# A minibinder against probable endonuclease 4

The surface of probable endonuclease 4 covered by this 85-residue minibinder consisted mostly of loops. It offered a small hydrophobic patch, several polar side chains and exposed backbone groups, and a scattering of lysines and arginines.

Target sequence: MLKLGSHVSLSSSSAGLLGAAKEAYSYGADTFMVYTGAPQNTRRSALDKLKIPEALDFMSQHNLSDIVVHAPYIINLASCKEDTYNLAREFLAVELQRAHAFGANYVVLHPGAFTTSTAQSGIERIIAGLNEVIQEHLPIVCLETMAGKGTEIGRNFEELSAIINGIKLQDKIGVCLDTCHMHDSGYDIVNNFDGVMEDFDNKVGQQFIKVLHINGSINICGAKKDRHANIGATSDNPRGEDKIGLQALHKIIRHPVFDNKPLILETPWLDDKHNLYKEEIALLRGEL

Starting binder sequence: SLKETVAKAFGVDINSPLFQALYEIFENALQSDDIDESDYPGLQKIEEEIDTYDLKGIDLEDEEGTDLLQGMFLYMYREYKKEEQ

Folding the sequences together gives this model.
């Protein structure tokens, strides 16, 4: 079953999580992803202000399920600077508790960036930090496949394998695949998705896949630029042409590994008030 | 240094964890071949108002404050690069 949805902003509505759920419903979504506050800071509203019980009740009545939480991008578990690393560990623990309170099963996390250190050192710090904060009763932490921009870790399946193999609670670690990131890091998802998935299974294991981010890319395969496109966008789209394309994405999301998994759009908005999530969900369902 | 200059301009503790985390994001962006100005929504305001705007006391936990800080990193990086020539 296709479980399609989009990112929705929690901070853009005074109705908290209920407002986010209503917005996702208005797009025809089955699921949705939120940050528990702003993605670039540590300011977080008290949980009792977020209308969580109302949101969960609305979702039950409207066939919405599987809230996905995205960890803020200021969390860098690969940092070689102790103050930044301590912030990352402490705040990820906070975010896991908040995601648990939302009833979310998955927290998507960018693995980290090693900046002025090394990839090996960054991987070791990610492993240590995750082993400290992962708990059996908290959501599964899903490491996102990354484009490889700058010093991003998780740019290939070998790095994800190295991290996952070091995690003590194996049932609480997973992967979020991102179509733009895999394409931009050099995986041929357009012409050889089955081969890419076989490679993933050999190196990591397909059982770890929990979430898919569905994004087009304006760049050629391997560009490492991480610029999302609207699904199947042509040259007349002001946000750029999608080099992955609707046919490939339509096929990718129907791969058996994604059955009943949250499939989340993070495509660009045309302007501050207009996104294409409703249309893109319909396109991916084959309704347009 | 660029980091010290920006911390002083904003009147923030250079060792604060949030400042360090935001600088790390910029530091990683410098390691790519292509800095995307759309990731720096505060840059324009910094460029237009740097000589007249009082940056001290800006709340970094506010979205506008975070945006201004990140814009200032890029602005000062460009100024530093000019001086290297």
């Amino acid at each position: 079953m296709l479980k399609l949805g989009s990112h929705v902003s929690l901070s853009s509505s005074s109705a908290g999580l209920l407002g986010a759920a209503k917005e996702a419903y208005s797009y025809g979504a089955d699921t949705f992803m939120v940050y528990t506050g702003a993605p670039q800071n540590t300011r977080r509203s008290a949980l009792d202000k977020l209308k969580i019980p109302e949101a969960l009740d609305f979702m039950s009545q409207h066939n919405l399920s599987d809230i996905v939480v995205h960890a803020p991008y200021i969390i860098n578990l690969a940092s070689c600077k102790e103050d930044t690393y301590n912030l990352a560990r402490e705040f990820l623990a906070v975010e896991l508790q908040r995601a648990h309170a939302f009833g979310a099963n998955y927290v998507v996390l960018h693995p980290g960036a090693f900046t002025t250190s090394t990839a090996q050192s960054g991987i070791e710090r990610i492993i240590a930090g995750l082993n400290e904060v992962i708990q059996e009763h908290l959501p599964i932490v899903c490491l996102e496949t990354m484009a490889g921009k700058g010093t991003e870790i998780g740019r290939n399946f070998e790095e994800l394998s190295a991290i996952i193999n070091g995690i003590k609670l194996q049932d609480k670690i997973g992967v979020c695949l991102d179509t733009c990131h895999m394409h931009d890091s050099g995986y041929d998802i357009v012409n050889n998705f089955d081969g890419v998935m076989e490679d993933f299974d050999n190196k990591v294991g397909q059982q770890f896949i929990k979430v898919l981010h569905i994004n087009g890319s304006i760049n050629i395969c391997g560009a490492k630029k991480d610029r999302h496109a609207n699904i199947g966008a042509t040259s007349d789209n002001p946000r750029g042409e999608d080099k992955i394309g609707l046919q490939a994405l339509h096929k990718i999301i129907r791969h058996p590994v994604f059955d009943n998994k949250p499939l989340i759009l993070e495509t660009p908005w045309l302007d501050d008030k207009h996104n294409l999530y409703k249309e893109e969900i319909a396109l991916l369902r084959g309704e347009l | 240094s660029l980091k010290e200059t920006v911390a002083k301009a904003f009147g923030v503790d250079i060792n604060s964890p949030l400042f360090q985390a935001l600088y790390e994001i910029f530091e990683n962006a410098l390691q790519s071949d292509d800095i995307d100005e759309s990731d720096y929504p505060g840059l324009q305001k910094i460029e237009e108002e740097i000589d007249t705007y009082d940056l001290k006391g800006i709340d970094l936990e506010d979205e506008e404050g975070t945006d201004l800080l990140q814009g200032m990193f890029l602005y000062m990086y460009r100024e530093y690069k000019k001086e290297e020539q």

All structures and outcomes here were computed rather than measured, and real binding may differ.

At the start, the binder's second helix lay across target Y73 and I74 and reached N76, S79, K81 and the K149 to T151 loop. The acidic binder loop after that helix met target R227. A later loop and the beginning of the fourth helix covered the target's Q40 to R43 stretch. Each design was made from the best one so far, called the reference, and compared with it.

## 1. E to Q at position 24

When E to Q at position 24 was introduced into the starting binder, predicted binding declined. In the second helix, E24 had hydrogen bonded to target N76 and S79 and formed a salt bridge with K81. Glutamine kept the hydrogen bonds but lost the bridge and the close fit against target S79 and T115. Salt bridges from binder E27 to target K81 and binder D39 to target R227 also disappeared. The hydrogen bonds alone were apparently not enough, and E24 stayed.

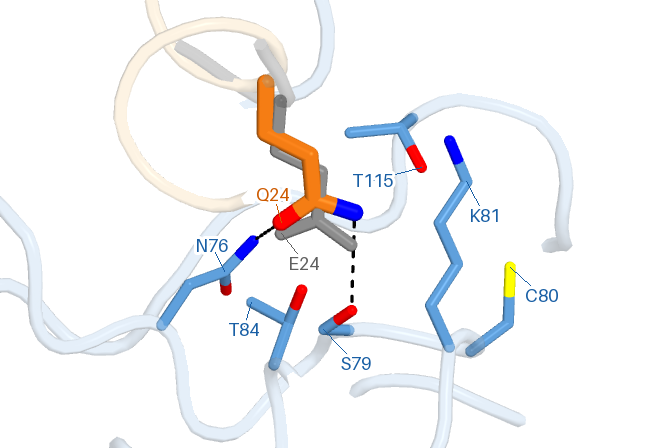
E to Q at position 24, with the old side chain in gray, the new one in orange, and target residues including N76, S79 and K81 in blue. Throughout, dashed lines are the polar contacts of just the one model drawn; the text follows the consensus of the predictions, so the two can differ.

## 2. Q to N at position 20 and I to H at position 25

Q to N at position 20 with I to H at position 25 was flagged by the prediction as probably tighter than the reference. Both sat in the second helix. Q20 had grazed target K81 and T84, and the shorter asparagine brushed only T84. I25 had rested against target Y73 and I74, whereas histidine met only Y73. Elsewhere, binder D34 gained a salt bridge with target K225, and binder Q70 a hydrogen bond to target Y73. A polar ring may suit that tyrosine, but neither replacement was tested alone. Both were carried forward.

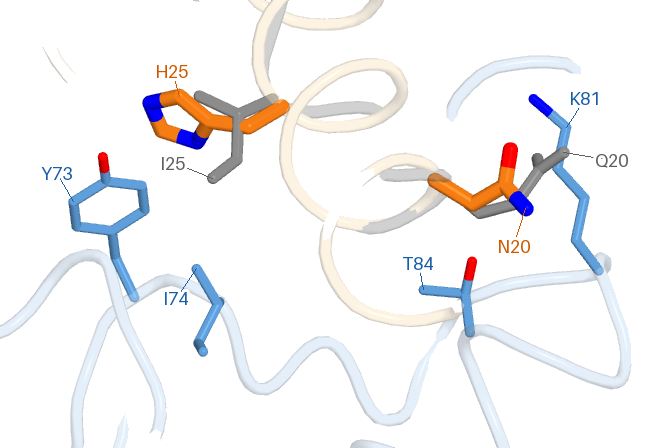
Q to N at position 20 and I to H at position 25, with target Y73, I74, K81 and T84.

## 3. D to W at position 36 and G to D at position 65

The modelled effect of D to W at position 36 with G to D at position 65 was to reduce binding sharply. Binder loop residue D36 had formed a salt bridge with target R227; tryptophan still touched the arginine but offered no countercharge. Position 65, in the fourth helix, had no lasting target contact either way. Binder L22 gained contacts with target Q40, Y73 and I74, but binder D59 lost its salt bridge to target R43, E61 its close fit against R43, and Q70 its bond to Y73. The two replacements' effects could not be separated, and neither was kept.

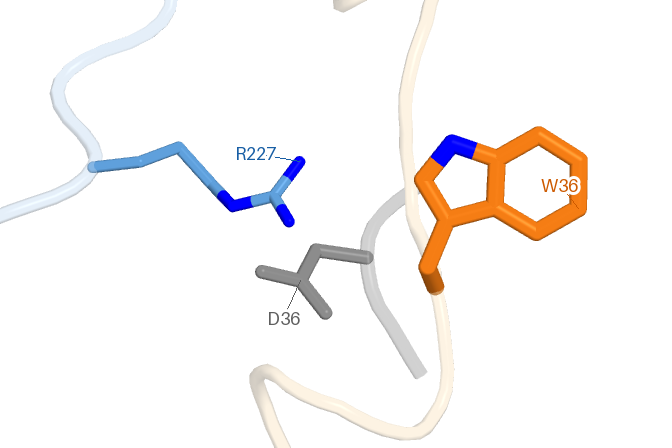
D to W at position 36, with target R227.

## 4. S to N at position 16 and A to E at position 29

With S to N at position 16 and A to E at position 29 in place, predicted binding rose. Loop position 16 made no persistent target contact before or after. A29, in the second helix, had made none either, but glutamate reached target K149 and formed a salt bridge. Binder L22 also settled against target I74, and binder D34 paired with target R227. The added acid beside a lysine was a plausible cause, though it was not isolated. This design became the reference.

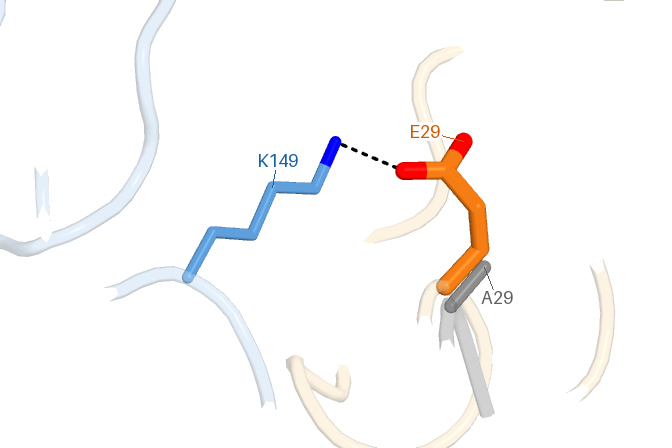
A to E at position 29, with target K149.

## 5. T to S at position 66

When T to S at position 66 was introduced, computed binding improved. In the fourth helix, T66 had leaned against target Q40. Serine preserved that contact and added a hydrogen bond to the Q40 backbone. Removing the methyl group may have let the hydroxyl turn toward the target's main chain. S66 was carried forward.

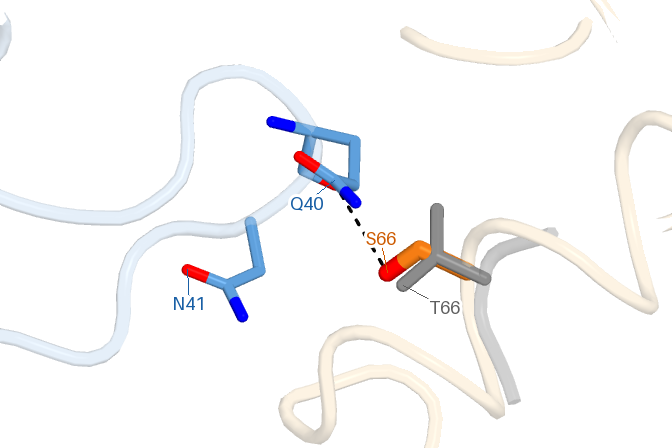
T to S at position 66, with target Q40 and N41.

## 6. D to W at position 36

D to W at position 36, on its own, was predicted to be much looser than the reference. In this reference D36 lay against target R227 without a salt bridge, and tryptophan found no stable contact at all. Binder D59 lost its bridge to target R43, while binder E61 and E63 lost their packing against target R43 and A38, respectively. New contacts from binder L22 to target Q40 and binder E24 to target K81 apparently did not compensate. The bulky ring may have shifted how the binder sat. D36 stayed.

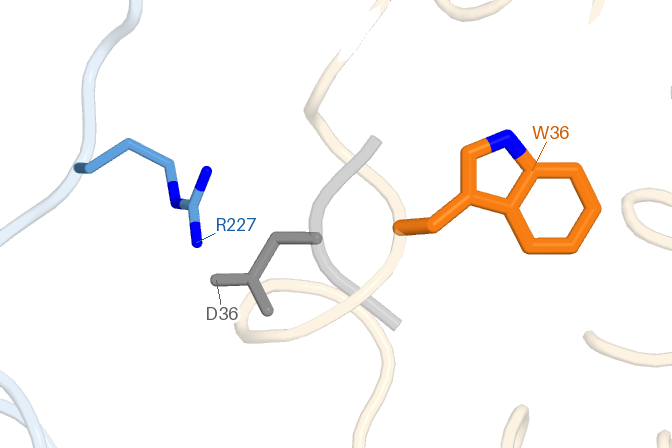
D to W at position 36, shown with target R227.

## 7. K to E at position 8 and D to W at position 36

The expected effect of K to E at position 8 with D to W at position 36 was a large reduction in binding. Position 8, in the first helix, did not engage the target with either charge. Tryptophan lay against target R239 in place of R227, and binder L22 gained contacts with target Q40 and Y73. Beyond the loss at R227, the contacts did little to explain so large a drop. The reference was unchanged.

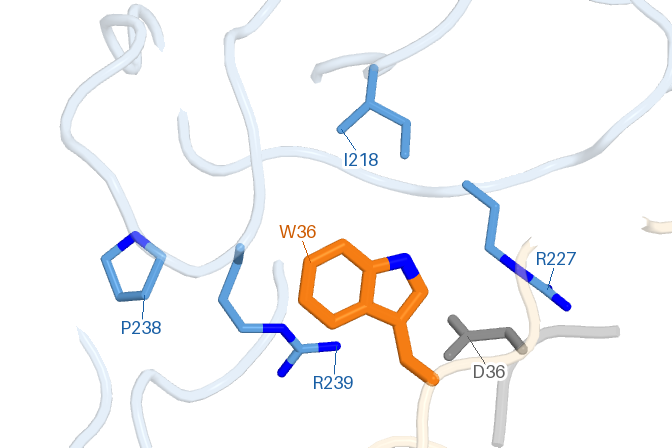
D to W at position 36, with target I218, R227, P238 and R239.

## 8. R to Q at position 78

With R to Q at position 78 in place, predicted binding stayed about level. Neither side chain at this fourth-helix position held a target contact, which probably explained why removing the charge mattered little. The reference kept R78.

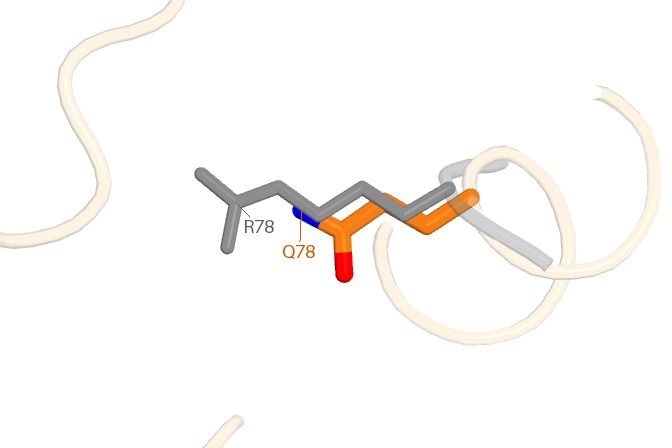
R to Q at position 78, with no target residue near enough to be drawn.

## 9. E to S at position 61

When E to S at position 61 was introduced, modelled binding declined steeply. Binder loop residue E61 had nestled against target T42 and R43, hydrogen bonding to their backbones and to the T42 side chain, while its own backbone bonded to target N41 and R43. Serine kept the N41 bond and still touched and bonded to R43, but no longer engaged T42 or the R43 backbone. Binder S66 also lost its bond to the target Q40 backbone. Serine was probably too short to span this loop, and E61 stayed.

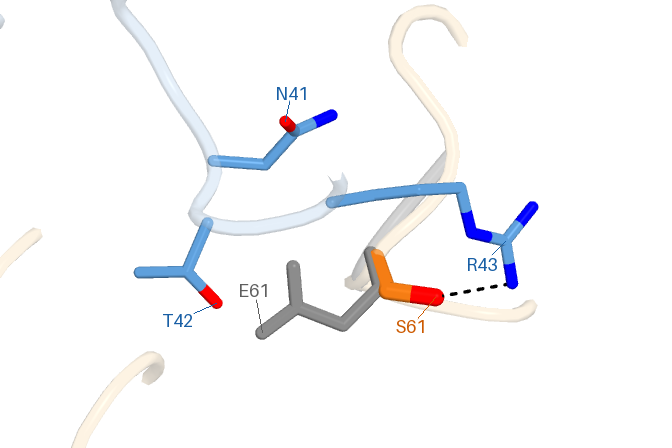
E to S at position 61, with target N41, T42 and R43.

## 10. D to W at position 36 and E to L at position 83

D to W at position 36 with E to L at position 83 was flagged by the prediction as probably far looser than the reference. Tryptophan maintained contact with target R227, and binder D39 gained a salt bridge to it. Position 83, in the fourth helix, remained off the interface. As in design 6, binder D59, E61 and E63 lost contacts at target R43 and A38, suggesting a disturbance that spread across the interface. Neither replacement was kept.

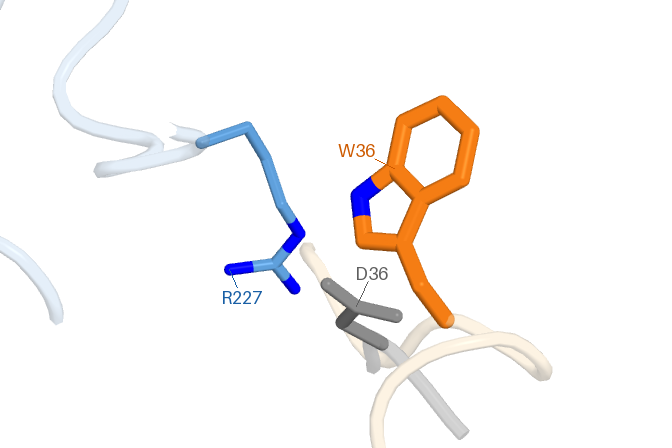
D to W at position 36, beside target R227.

## 11. D to W at position 36 and I to P at position 50

D to W at position 36 with I to P at position 50 did essentially nothing to predicted binding. Tryptophan rested against target I218 as well as R227, binder D39 paired with R227, and the contacts at target R43 survived. Position 50, in the third helix, had no regular target contact in either form. Proline tends to disrupt helices and may have helped the binder accommodate the ring, but this was not established. The reference stood.

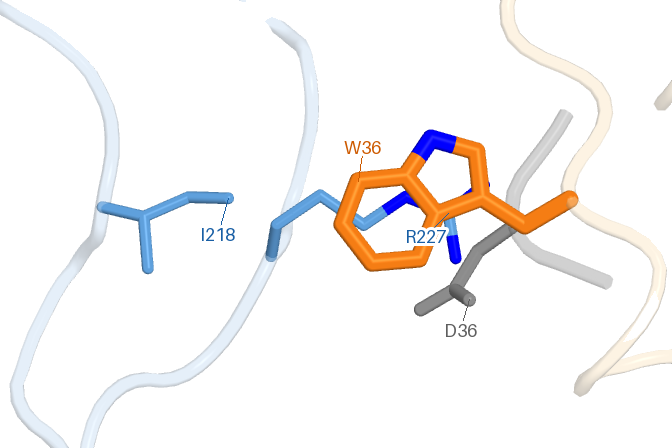
D to W at position 36, with target I218 and R227.

## 12. E to P at position 61

With E to P at position 61 in place, computed binding fell sharply. Of the glutamate's network with target N41, T42 and R43, only the bond from the binder backbone to N41 remained. Proline has neither a polar side chain nor a backbone NH, so, like serine, it apparently could not reproduce that network. E61 was retained.

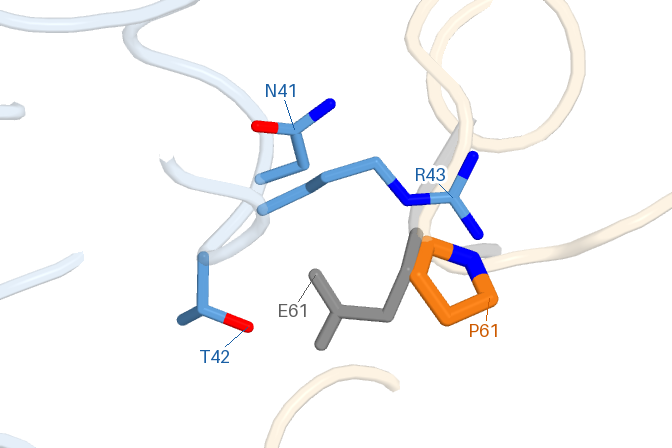
E to P at position 61, with target N41, T42 and R43.

## 13. E to L at position 24

When E to L at position 24 was introduced, predicted binding declined. Leucine still touched target T115 but could not hydrogen bond to N76 or S79. Binder E27 lost its bridge to target K81, and binder S66 its bond to the target Q40 backbone, although binder P17 and L22 gained contacts with target D83 and Q40, respectively. Together with design 1, this suggested that the site preferred a carboxylate to either an amide or a hydrocarbon. E24 stayed.

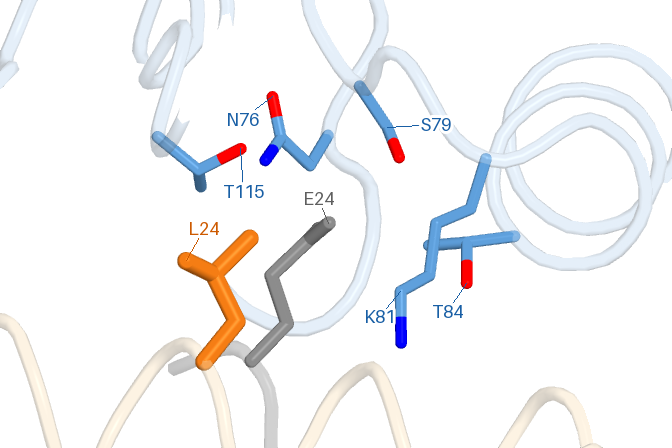
E to L at position 24, with target N76, S79, K81, T84 and T115.

## 14. E to L at position 83

E to L at position 83 was flagged as probably indistinguishable from the reference in predicted binding. Neither residue engaged the target from this position near the binder's end. That pointed to the tryptophan as the likelier cause of the drop in design 10. The replacement was not kept.

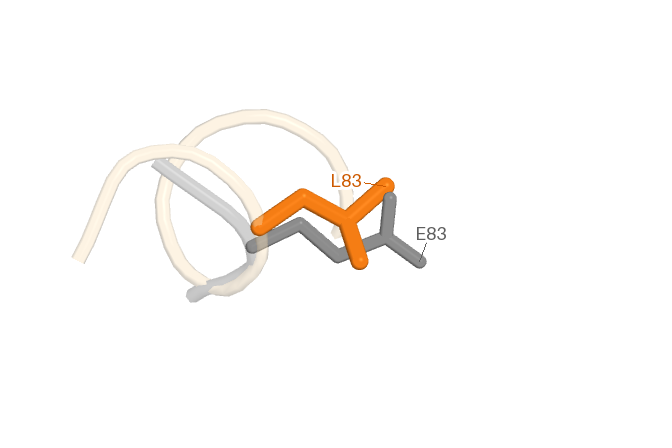
E to L at position 83, with no target residue close enough to show.

## The resulting binder

The best overall was design 5, predicted to bind far better than the start, with a confidently modelled interface. It carried N16, N20, H25, E29 and S66.

Final binder sequence: SLKETVAKAFGVDINNPLFNALYEHFENELQSDDIDESDYPGLQKIEEEIDTYDLKGIDLEDEEGSDLLQGMFLYMYREYKKEEQ

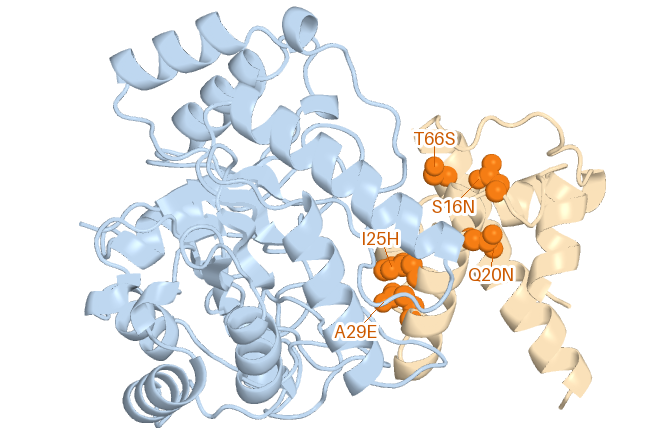
The whole final complex, with the target in pale blue, the binder in pale orange, and side chains that differ from the start as orange spheres.

## What this target wanted

The predictions favored acidic and hydrogen-bonding side chains around a modest hydrophobic contact. The clearest preferences were glutamate at binder position 61, against target N41 to R43, and glutamate at 24, against target N76 and S79. Serine was preferred to threonine at 66, beside the target Q40 backbone. Histidine at 25 against target Y73 and glutamate at 29 against target K149 belonged to improved designs, though each arrived with a second replacement. Binder L18 and L22 covered target I74, and binder N28 bonded to the target's K149 to T151 loop, but these were never varied.

The predictions disfavored serine or proline at binder position 61 and the uncharged replacements tried at 24. They also favored keeping aspartate at 36, near target R227, since tryptophan there came with a large loss except alongside proline at 50. Replacements at 78 and 83, away from the interface, offered no predicted gain.